Mutating a nanobody against a bacterial Cro/CI family regulator

The starting design is a nanobody (VHH) whose three binding loops, CDR1 to CDR3, rest against the helices and loops of a bacterial transcriptional regulator of the Cro/CI family. All structures and binding effects described here are predicted by computation, not measured in a laboratory.

Target sequence: MLDTKGGQDTAMDTISAIKTRILRLCAERNITINKLATMSALPPSSVKNILYGKSTDPKISTIKKICDGLDMTLIDFFDAPEFENLEPEIK

Starting nanobody: EVQLVESGGGLVQPGGSLRLSCAASGFIFRGYLMSWVRQAPGKGLEWIGRIASSGGTKYNPSLESLVTISRDNSKNTLYLQMNSLRAEDTATYYCARIGVGGIGNGVIPYMDVWGQGTTVTVSS

Folding the sequences together gives this model.
């Protein structure tokens, strides 16, 4: 089960921010995860692997397909509060 | 701390209008769907509607002609405009923040933070 954590002052890792952004876009547009996948020309498993699967680094091309399906730019996808305070990837 | 504070409630005569405000703090307001819910004395919660980050609204069909939800992201404030008020609109009005989760194919909105409420009494 994945959900968004409002109000917690913990930096979010990049994959969690991507998951949260995708879920929030679906909620705003009132679409299911299968519908998003169809709109994006992706198998439903590809989107579900991002949301629920074991940790992976989703390809930027997969994110771009999601953006195409939603008729938005990569800039629009990342221009969101989820990405404003991320943990560093360099450890 | 995440906080929602409603204001603007009070006594109003039947047929009157009222605008409620909900001041948000402690989170990035512009990123969240927001909602209004009311509870009449001795009754259960009644969903009024919600407004998306971008301003798109959805309403309880039974209330849609009576209410308007709006937001000002620059002021971190949610609004509820109510018109032609009746005695049955007497209630405590709550704003709530909508979180989102996922399970299987479903995208599950839920109200994760609530204000304390503001009371509206419609009486002559």
């Amino acid at each position: 089960m994945l959900d968004t954590k409002g109000g917690q002052d913990t930096a979010m890792d990049t994959i969690s921010a991507i998951k949260t952004r995708i879920l929030r876009l679906c909620a705003e547009r009132n679409i299911t995860i299968n519908k998003l996948a169809t709109m994006s020309a992706l198998p439903p498993s590809s989107v579900k692997n991002i949301l629920y699967g074991k940790s992976t680094d989703p390809k930027i091309s997969t994110i771009k397909k999601i953006c195409d399906g939603l008729d938005m730019t990569l800039i629009d996808f990342f221009d969101a509060p989820e990405f404003e305070n991320l943990e560093p990837e360099i450890k | 701390e995440v906080q929602l504070v409603e204001s603007g409630g009070g006594l109003v005569q039947p047929g009157g209008s009222l605008r409620l405000s909900c001041a948000a703090s402690g989170f990035i307001f512009r990123g969240y769907l927001m909602s209004w819910v009311r509870q009449a004395p001795g009754k259960g919660l009644e969903w009024i509607g919600r407004i998306a980050s971008s301003g798109g609204t959805k309403y309880n069909p039974s209330l849609e002609s009576l209410v308007t939800i709006s937001r000002d992201n620059s002021k971190n404030t949610l609004y509820l405009q109510m018109n032609s008020l009746r005695a049955e609109d007497t209630a405590t009005y709550y704003c709530a923040r909508i979180g989102v989760g996922g399970i299987g194919n479903g995208v599950i909105p839920y109200m994760d933070v609530w204000g304390q409420g503001t009371t509206v009494t419609v009486s002559s």

Numbering runs sequentially along each chain, without an antibody scheme. In CDR1, I28 and R30 lie against target P81, R30 forms a salt bridge with target E84, and Y32 leans on target R24. Nanobody L33, A52 and S53 gather around target E28. In CDR3, V100 and V107 cover the target helix from L23 to A27, while N105 hydrogen bonds to target I33 and N34. Each variant is built on the running best, initially this design, and compared with it.

The first variant combines A52T, at an alanine resting on target E28, with P109E, at a CDR3 proline without lasting target contact. It ranks higher and becomes the running best. The threonine hydrogen bonds to target E28, E109 grazes target A27, and nanobody K58 gains a hydrogen bond to target N30, although CDR3 loses some packing. A small hydroxyl group plausibly suits the glutamate, but either mutation could be responsible.

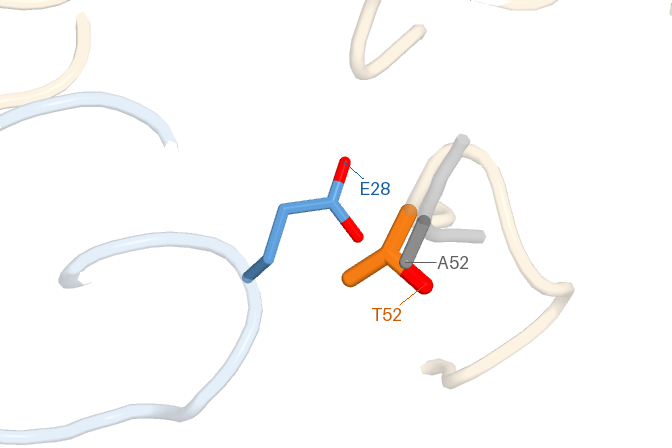
A52T beside target E28, with the old side chain gray, the new one orange and target residues blue. In every panel, a dashed line is a polar contact in that particular model; only those that persist from model to model count as bonds in the text.

G31Q replaces a CDR1 glycine that only brushes target R24 and P81. The variant ranks lower. Glutamine lies on target P81 and hydrogen bonds to the backbone of target D79, so added contacts need not mean a better design. The loop may depend on a backbone shape that glycine adopts more easily.

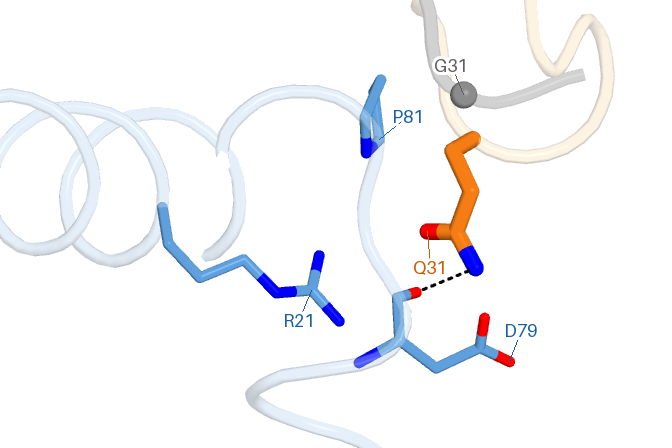
G31Q with target R21, D79 and P81.

L33W enlarges a CDR1 leucine lying on target R24 and E28, while T52G removes the threonine bonded to that glutamate. The pair ranks far lower. No reliable binding pose emerges, leaving no contacts to inspect. Tryptophan may crowd the helix, and glycine has no side chain to offer target E28.

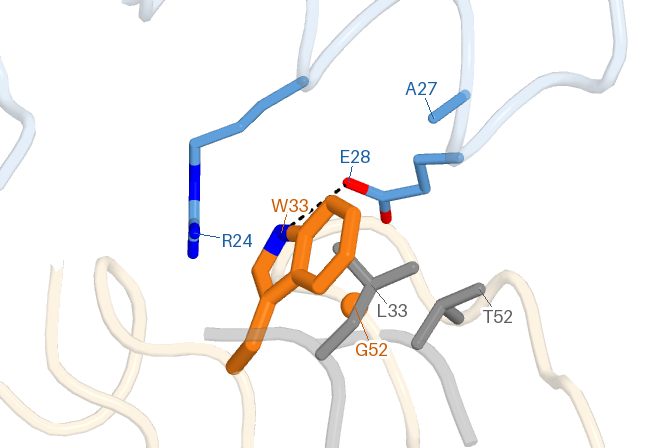
L33W and T52G near target R24, A27 and E28.

In CDR3, G104S changes a glycine whose backbone bonds to target Y52, and V107P changes a valine seated on target L23 and A27. This variant ranks far lower, and its placement is uncertain. Proline restricts the backbone and could distort the loop, though its effect is not separated from the serine's.

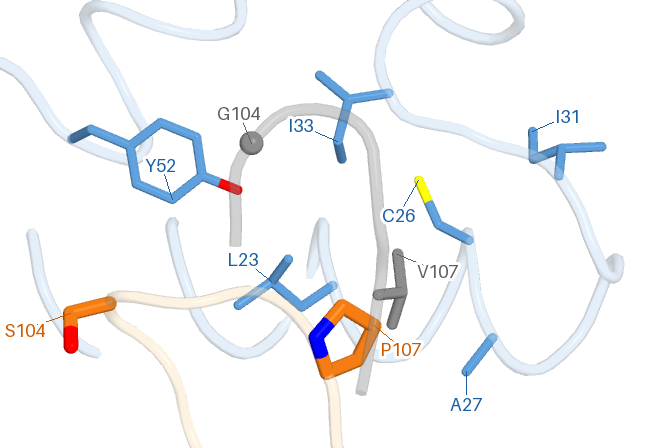
V107P and G104S with target L23, A27, I33 and Y52.

G31D and G101S replace two lightly engaged glycines, the first near target R24 and P81, the second in CDR3 near target L23. Together they rank lower. D31 rests on target P81 and S101 remains marginal, while nanobody L33 and S54 gain contacts with target A27 and E28, respectively. Losing glycine's flexibility at position 31 may outweigh these additions.

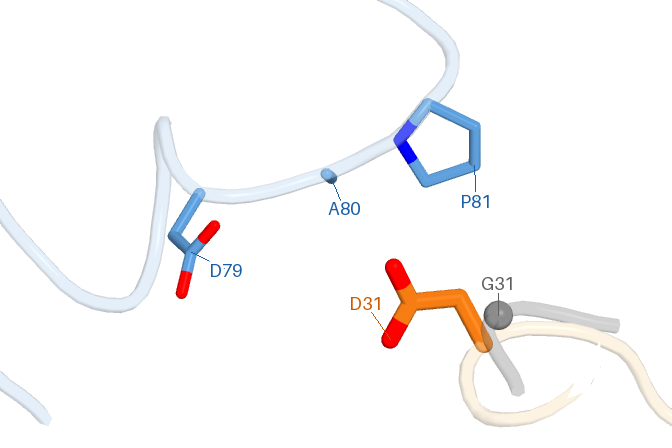
G31D beside target D79, A80 and P81.

Another variant pairs G31D with V107S, changing both the glycine near target P81 and the valine on target L23 and A27. It ranks far lower and yields no dependable pose. The aspartate was less costly in its previous pairing, which suggests that serine is a poor substitute for valine on this nonpolar patch.

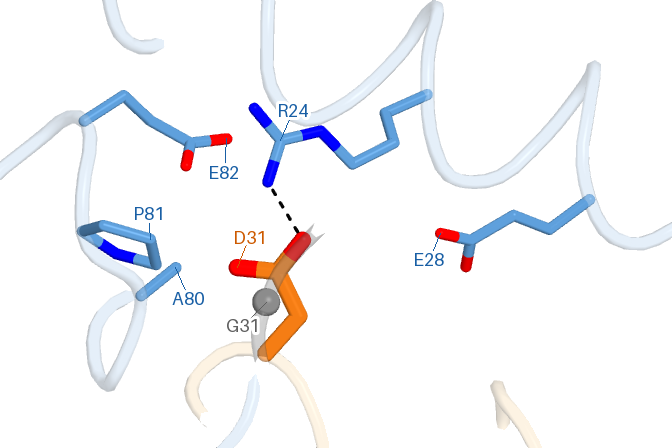
G31D with target R24, E28, A80, P81 and E82.

G31A adds only a methyl group to the glycine skimming target R24 and P81. The result ranks far lower. Alanine and nanobody R30 both settle against target P81, but nanobody L33 loses its contact with target E28. Because alanine fares worse than the larger glutamine, bulk alone is not the explanation; a change in loop shape seems more likely.

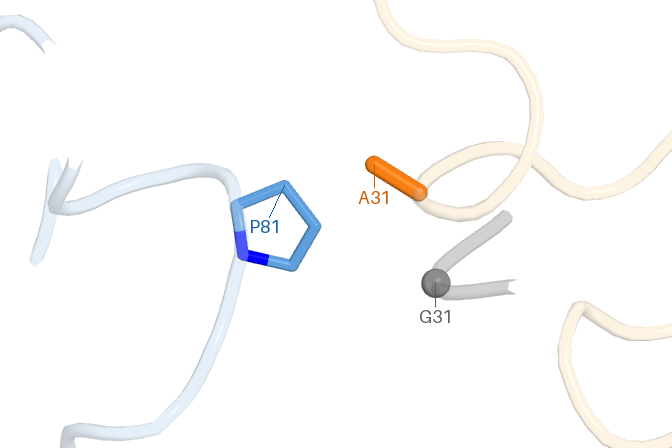
G31A next to target P81.

S53F and N105S alter two hydrogen bonding residues: the CDR2 serine engages target E28, and the CDR3 asparagine engages target I33 and N34. The variant ranks lower. F53 lies on target R24 and E28 without bonding, and S105 keeps the backbone link to target I33 but none of the side-chain bonds. Those losses probably outweigh a new bond from nanobody Y32 to target R24.

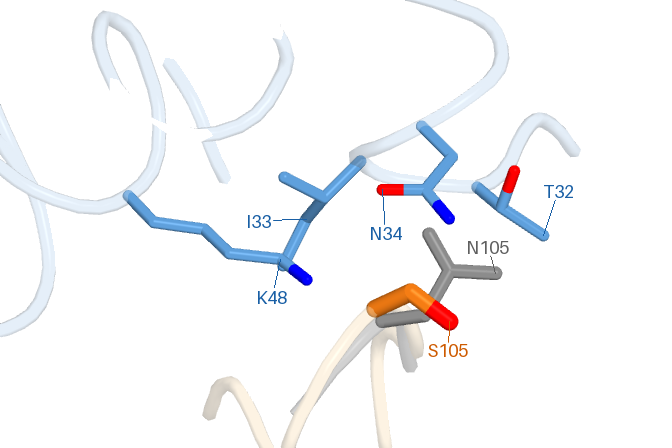
N105S with target T32, I33, N34 and K48.

Next come K58S, V100I and N105W. The lysine bonds to target N30, the valine covers target L23 and R24, and the asparagine bonds to target I33 and N34. The combination ranks far lower. I100 adds backbone bonds with target T4 and reaches target A27, and W105 spreads to target P44 and K48. However, S58 loses contact and the asparagine's side-chain bonds vanish, suggesting that broader packing does not replace well-matched polar contacts.

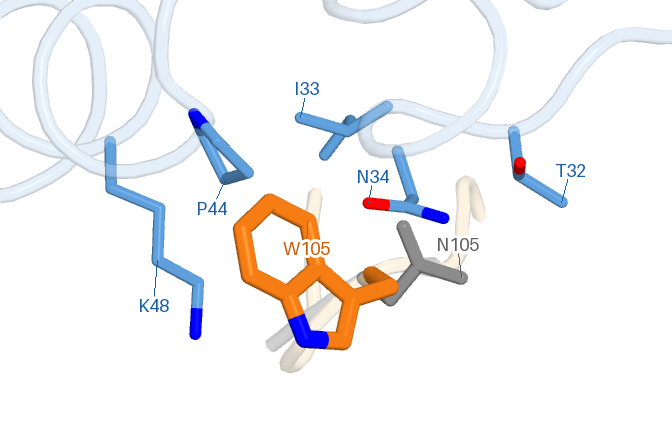
N105W among target T32, I33, N34, P44 and K48.

G106S places a serine at a CDR3 glycine in faint contact with target I33 and Y52. It ranks higher and joins A52T and P109E in the running best. The serine touches the same residues just as faintly, so contacts do not explain the gain. It might steady the loop.

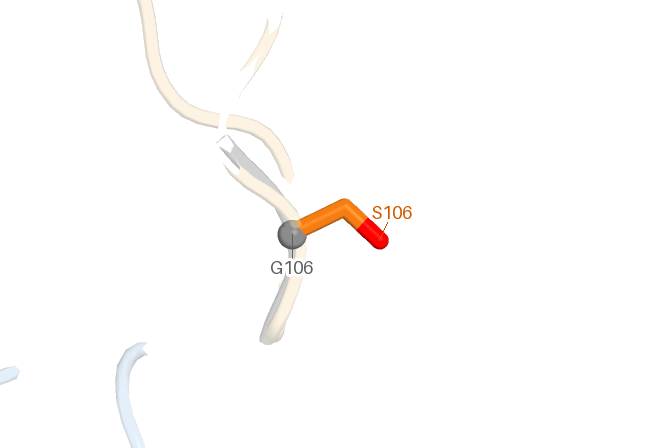
G106S, with no target residue near enough to be drawn.

I28M, T52Y and S53Y change the isoleucine on target P81 and the two small CDR2 residues at target E28. This set ranks far lower. The pose shifts: M28 stays on target P81 and nanobody Y52 on target E28, but Y53 turns to target R21, R24 and P81, and K58 loses target N30. Two aromatic rings probably demand more room than CDR2 has here.

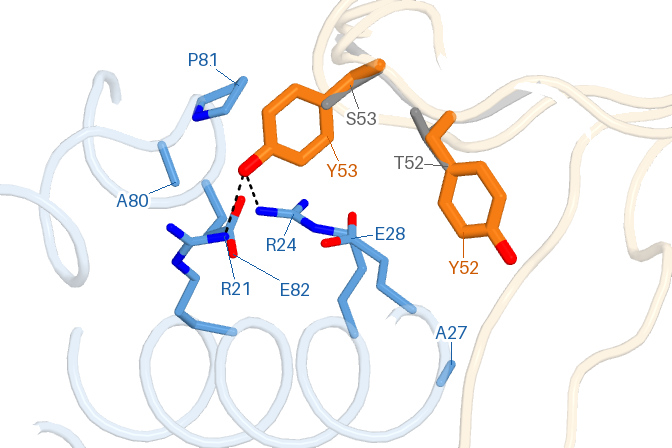
S53Y and T52Y near target R21, R24, E28 and P81, with the old nanobody laid onto the new pose.

S53N lengthens the serine bonded to target E28, and V100K puts a charge in place of the valine on target L23 and R24. The variant ranks far lower, with no trustworthy pose. Lysine would be an awkward neighbor for a leucine and a positive arginine, and asparagine may not reproduce the serine's bonding geometry.

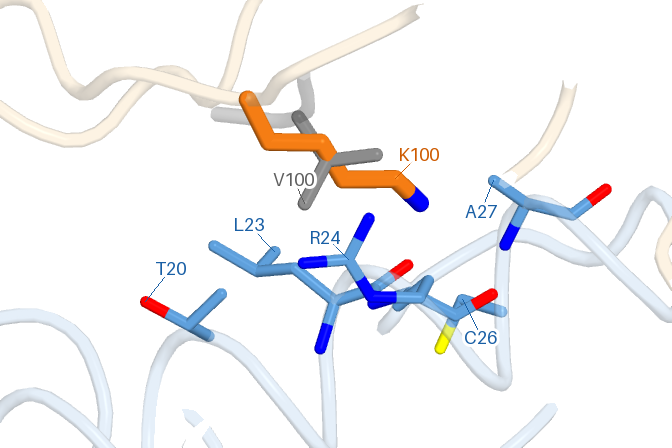
V100K near target T20, L23, R24 and A27, with the variant laid onto the earlier design's pose.

I28R, I98L and G104E are tested together. Nanobody I28 rests on target P81, I98 in CDR3 has no persistent target contact, and G104 bonds through its backbone to target Y52. The variant ranks higher, and all three mutations are carried forward. R28 extends along target D79, A80, P81 and E84, forming salt bridges with both acids and a hydrogen bond to the D79 backbone. L98 and E104 leave their positions' contacts unchanged. Matching the acidic patch is the likeliest benefit, although arginine is not tested alone.

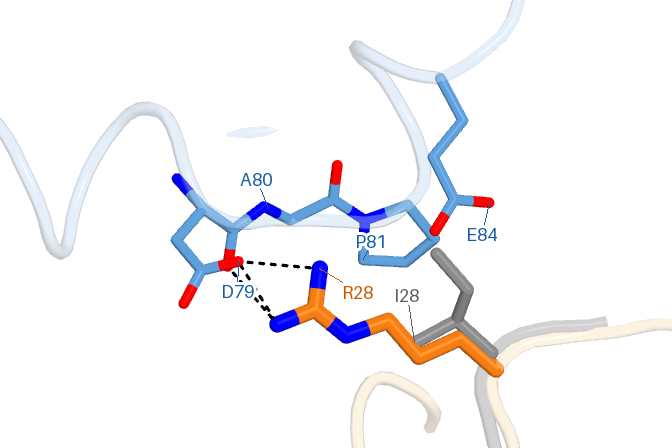
I28R with target D79, A80, P81 and E84.

R28Q, G31R and Y32N rework CDR1, where the arginine bridges target D79 and E84, the glycine brushes target R24 and P81, and the tyrosine lies against those same two. The result ranks far lower. R31 takes over the salt bridge to target D79, but Q28 offers target E84 only a hydrogen bond. N32 scarcely reaches target R24, and nanobody L33 loses it. Relocating the positive charge apparently cannot make up for the other changes.

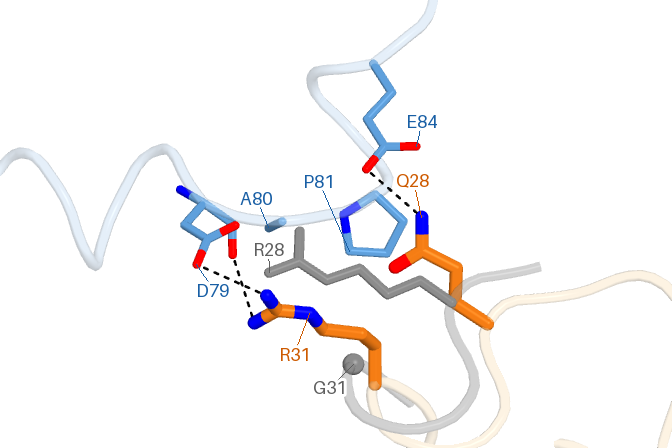
R28Q and G31R beside target D79, A80, P81 and E84.

G101A adds a methyl group to the CDR3 glycine at the edge of target L23. It ranks about level with the running best and is not kept. Alanine makes the same glancing contact, consistent with a position that tolerates a small side chain without profiting from it.

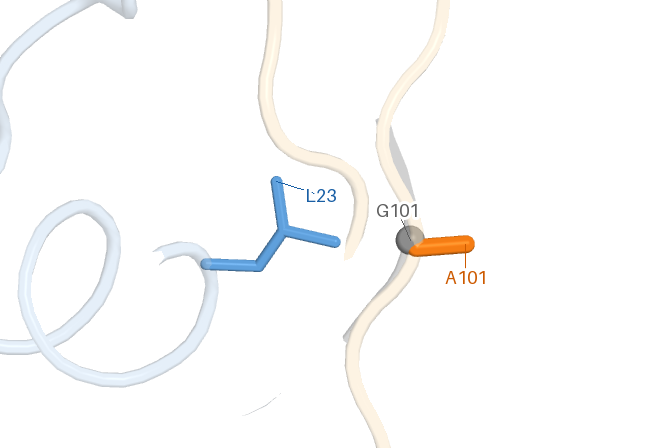
G101A near target L23.

T52K and V107I enlarge the threonine now resting on target E28 and the valine on target L23 and A27. The pair ranks far lower. K52 bonds to the backbone of target E28 without forming a salt bridge, and I107 adds target C26 and I33. Meanwhile, nanobody L33 loses target R24 and A27, and K58 loses target N30. The larger side chains may gain their contacts by displacing others.

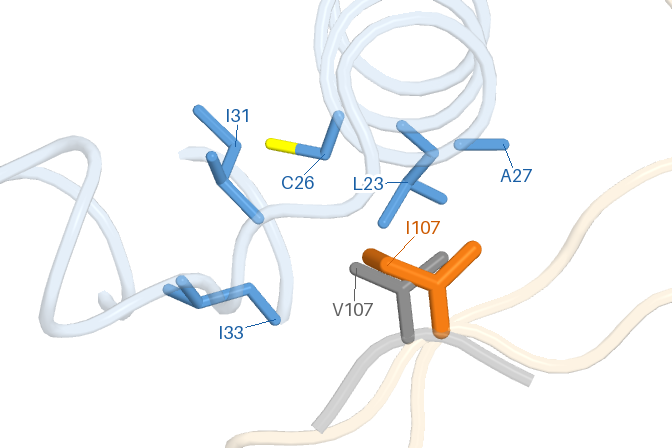
V107I with target L23, C26, A27, I31 and I33.

G31V and L33Y replace the glycine near target R24 and P81 and the leucine spanning target R24, A27 and E28. This variant ranks far lower and adopts a different pose. V31 meets target D79 and P81, while Y33 lies on target R24 and bonds to target E28. Losing the glycine, adding the ring, or both may prevent the earlier fit.

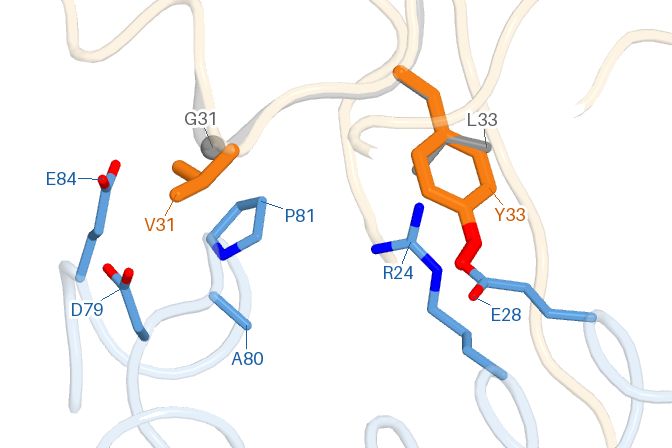
L33Y and G31V near target R24, E28, D79 and P81, with the old nanobody laid onto the new pose.

N105P changes the asparagine that lies on target T32 and bonds to target I33 and N34. It ranks far lower, and no convincing pose is found. Proline lacks both the side-chain amide and a backbone NH, so it probably breaks even the backbone link to target I33 that serine and tryptophan preserve.

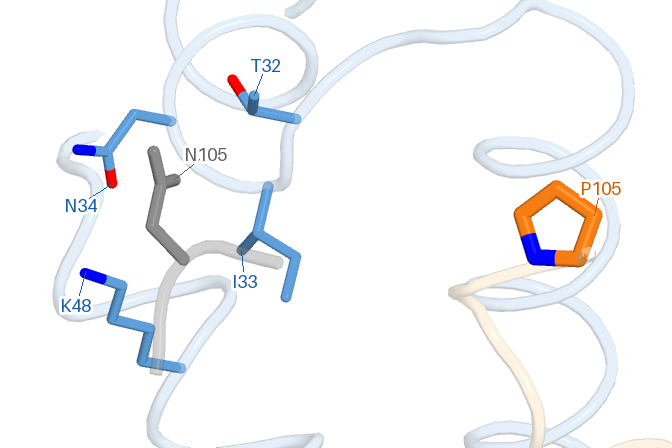
N105P near target T32, I33, N34 and K48, with the variant laid onto the earlier design's pose.

Y32L replaces the tyrosine on target R24 and P81, and I103V shortens a CDR3 residue whose backbone bonds to target Y52. The ranking is essentially unchanged, and the running best stays. Both replacements preserve those contacts, though nanobody L33 loses target A27. Position 32 seems to need packing bulk more than a ring, and the backbone bond at 103 does not require isoleucine.

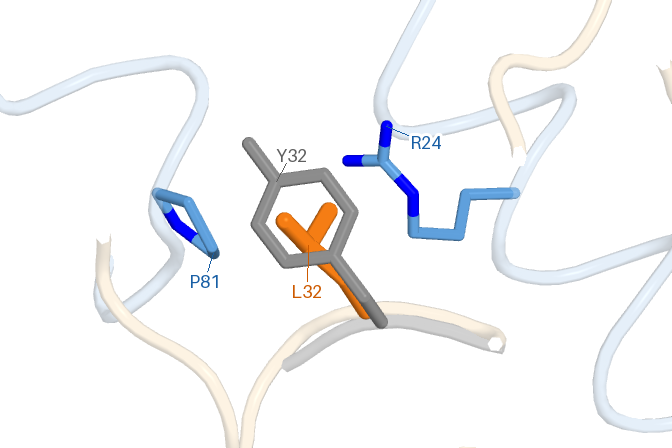
Y32L beside target R24 and P81.

The best design overall carries I28R, A52T, I98L, G104E, G106S and P109E. It ranks far higher than the starting nanobody, and its interface is predicted with confidence.

Final nanobody: EVQLVESGGGLVQPGGSLRLSCAASGFRFRGYLMSWVRQAPGKGLEWIGRITSSGGTKYNPSLESLVTISRDNSKNTLYLQMNSLRAEDTATYYCARLGVGGIENSVIEYMDVWGQGTTVTVSS

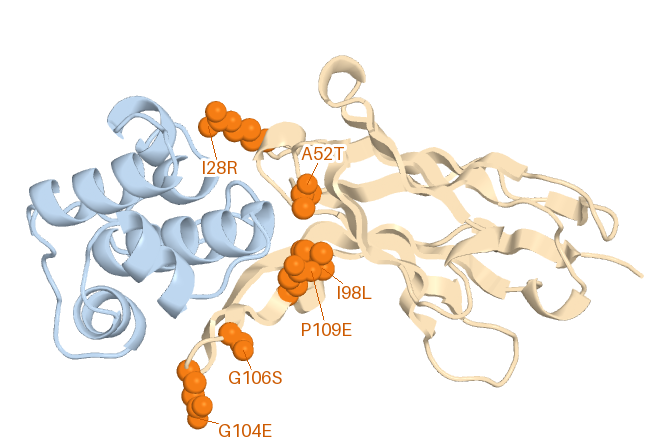
The whole final complex, with the target pale blue, the nanobody pale orange and side chains that differ from the start as orange spheres.

Against this target, the predictions favor a long, positive side chain at nanobody position 28, facing target D79 and E84. Around target E28 they favor the small hydroxyl-bearing T52 and S53, with K58 reaching target N30. The target helix around L23, R24 and A27 is best covered by the nanobody's compact, nonpolar L33, V100 and V107, together with tyrosine or leucine at 32. In CDR3, the predictions prefer asparagine at 105 for its bonds to target I33 and N34, and serine over glycine at 106, while positions 103 and 104 meet target Y52 through their backbones.

They disfavor every tested replacement of nanobody G31, as well as proline at 105. Combined mutations also argue against aromatic rings at 33, 52 and 53, lysine at 52 or 100, and proline, serine or isoleucine at 107. Extra contacts tend not to improve predicted binding when they cost existing hydrogen bonds or disturb the fit of neighboring residues.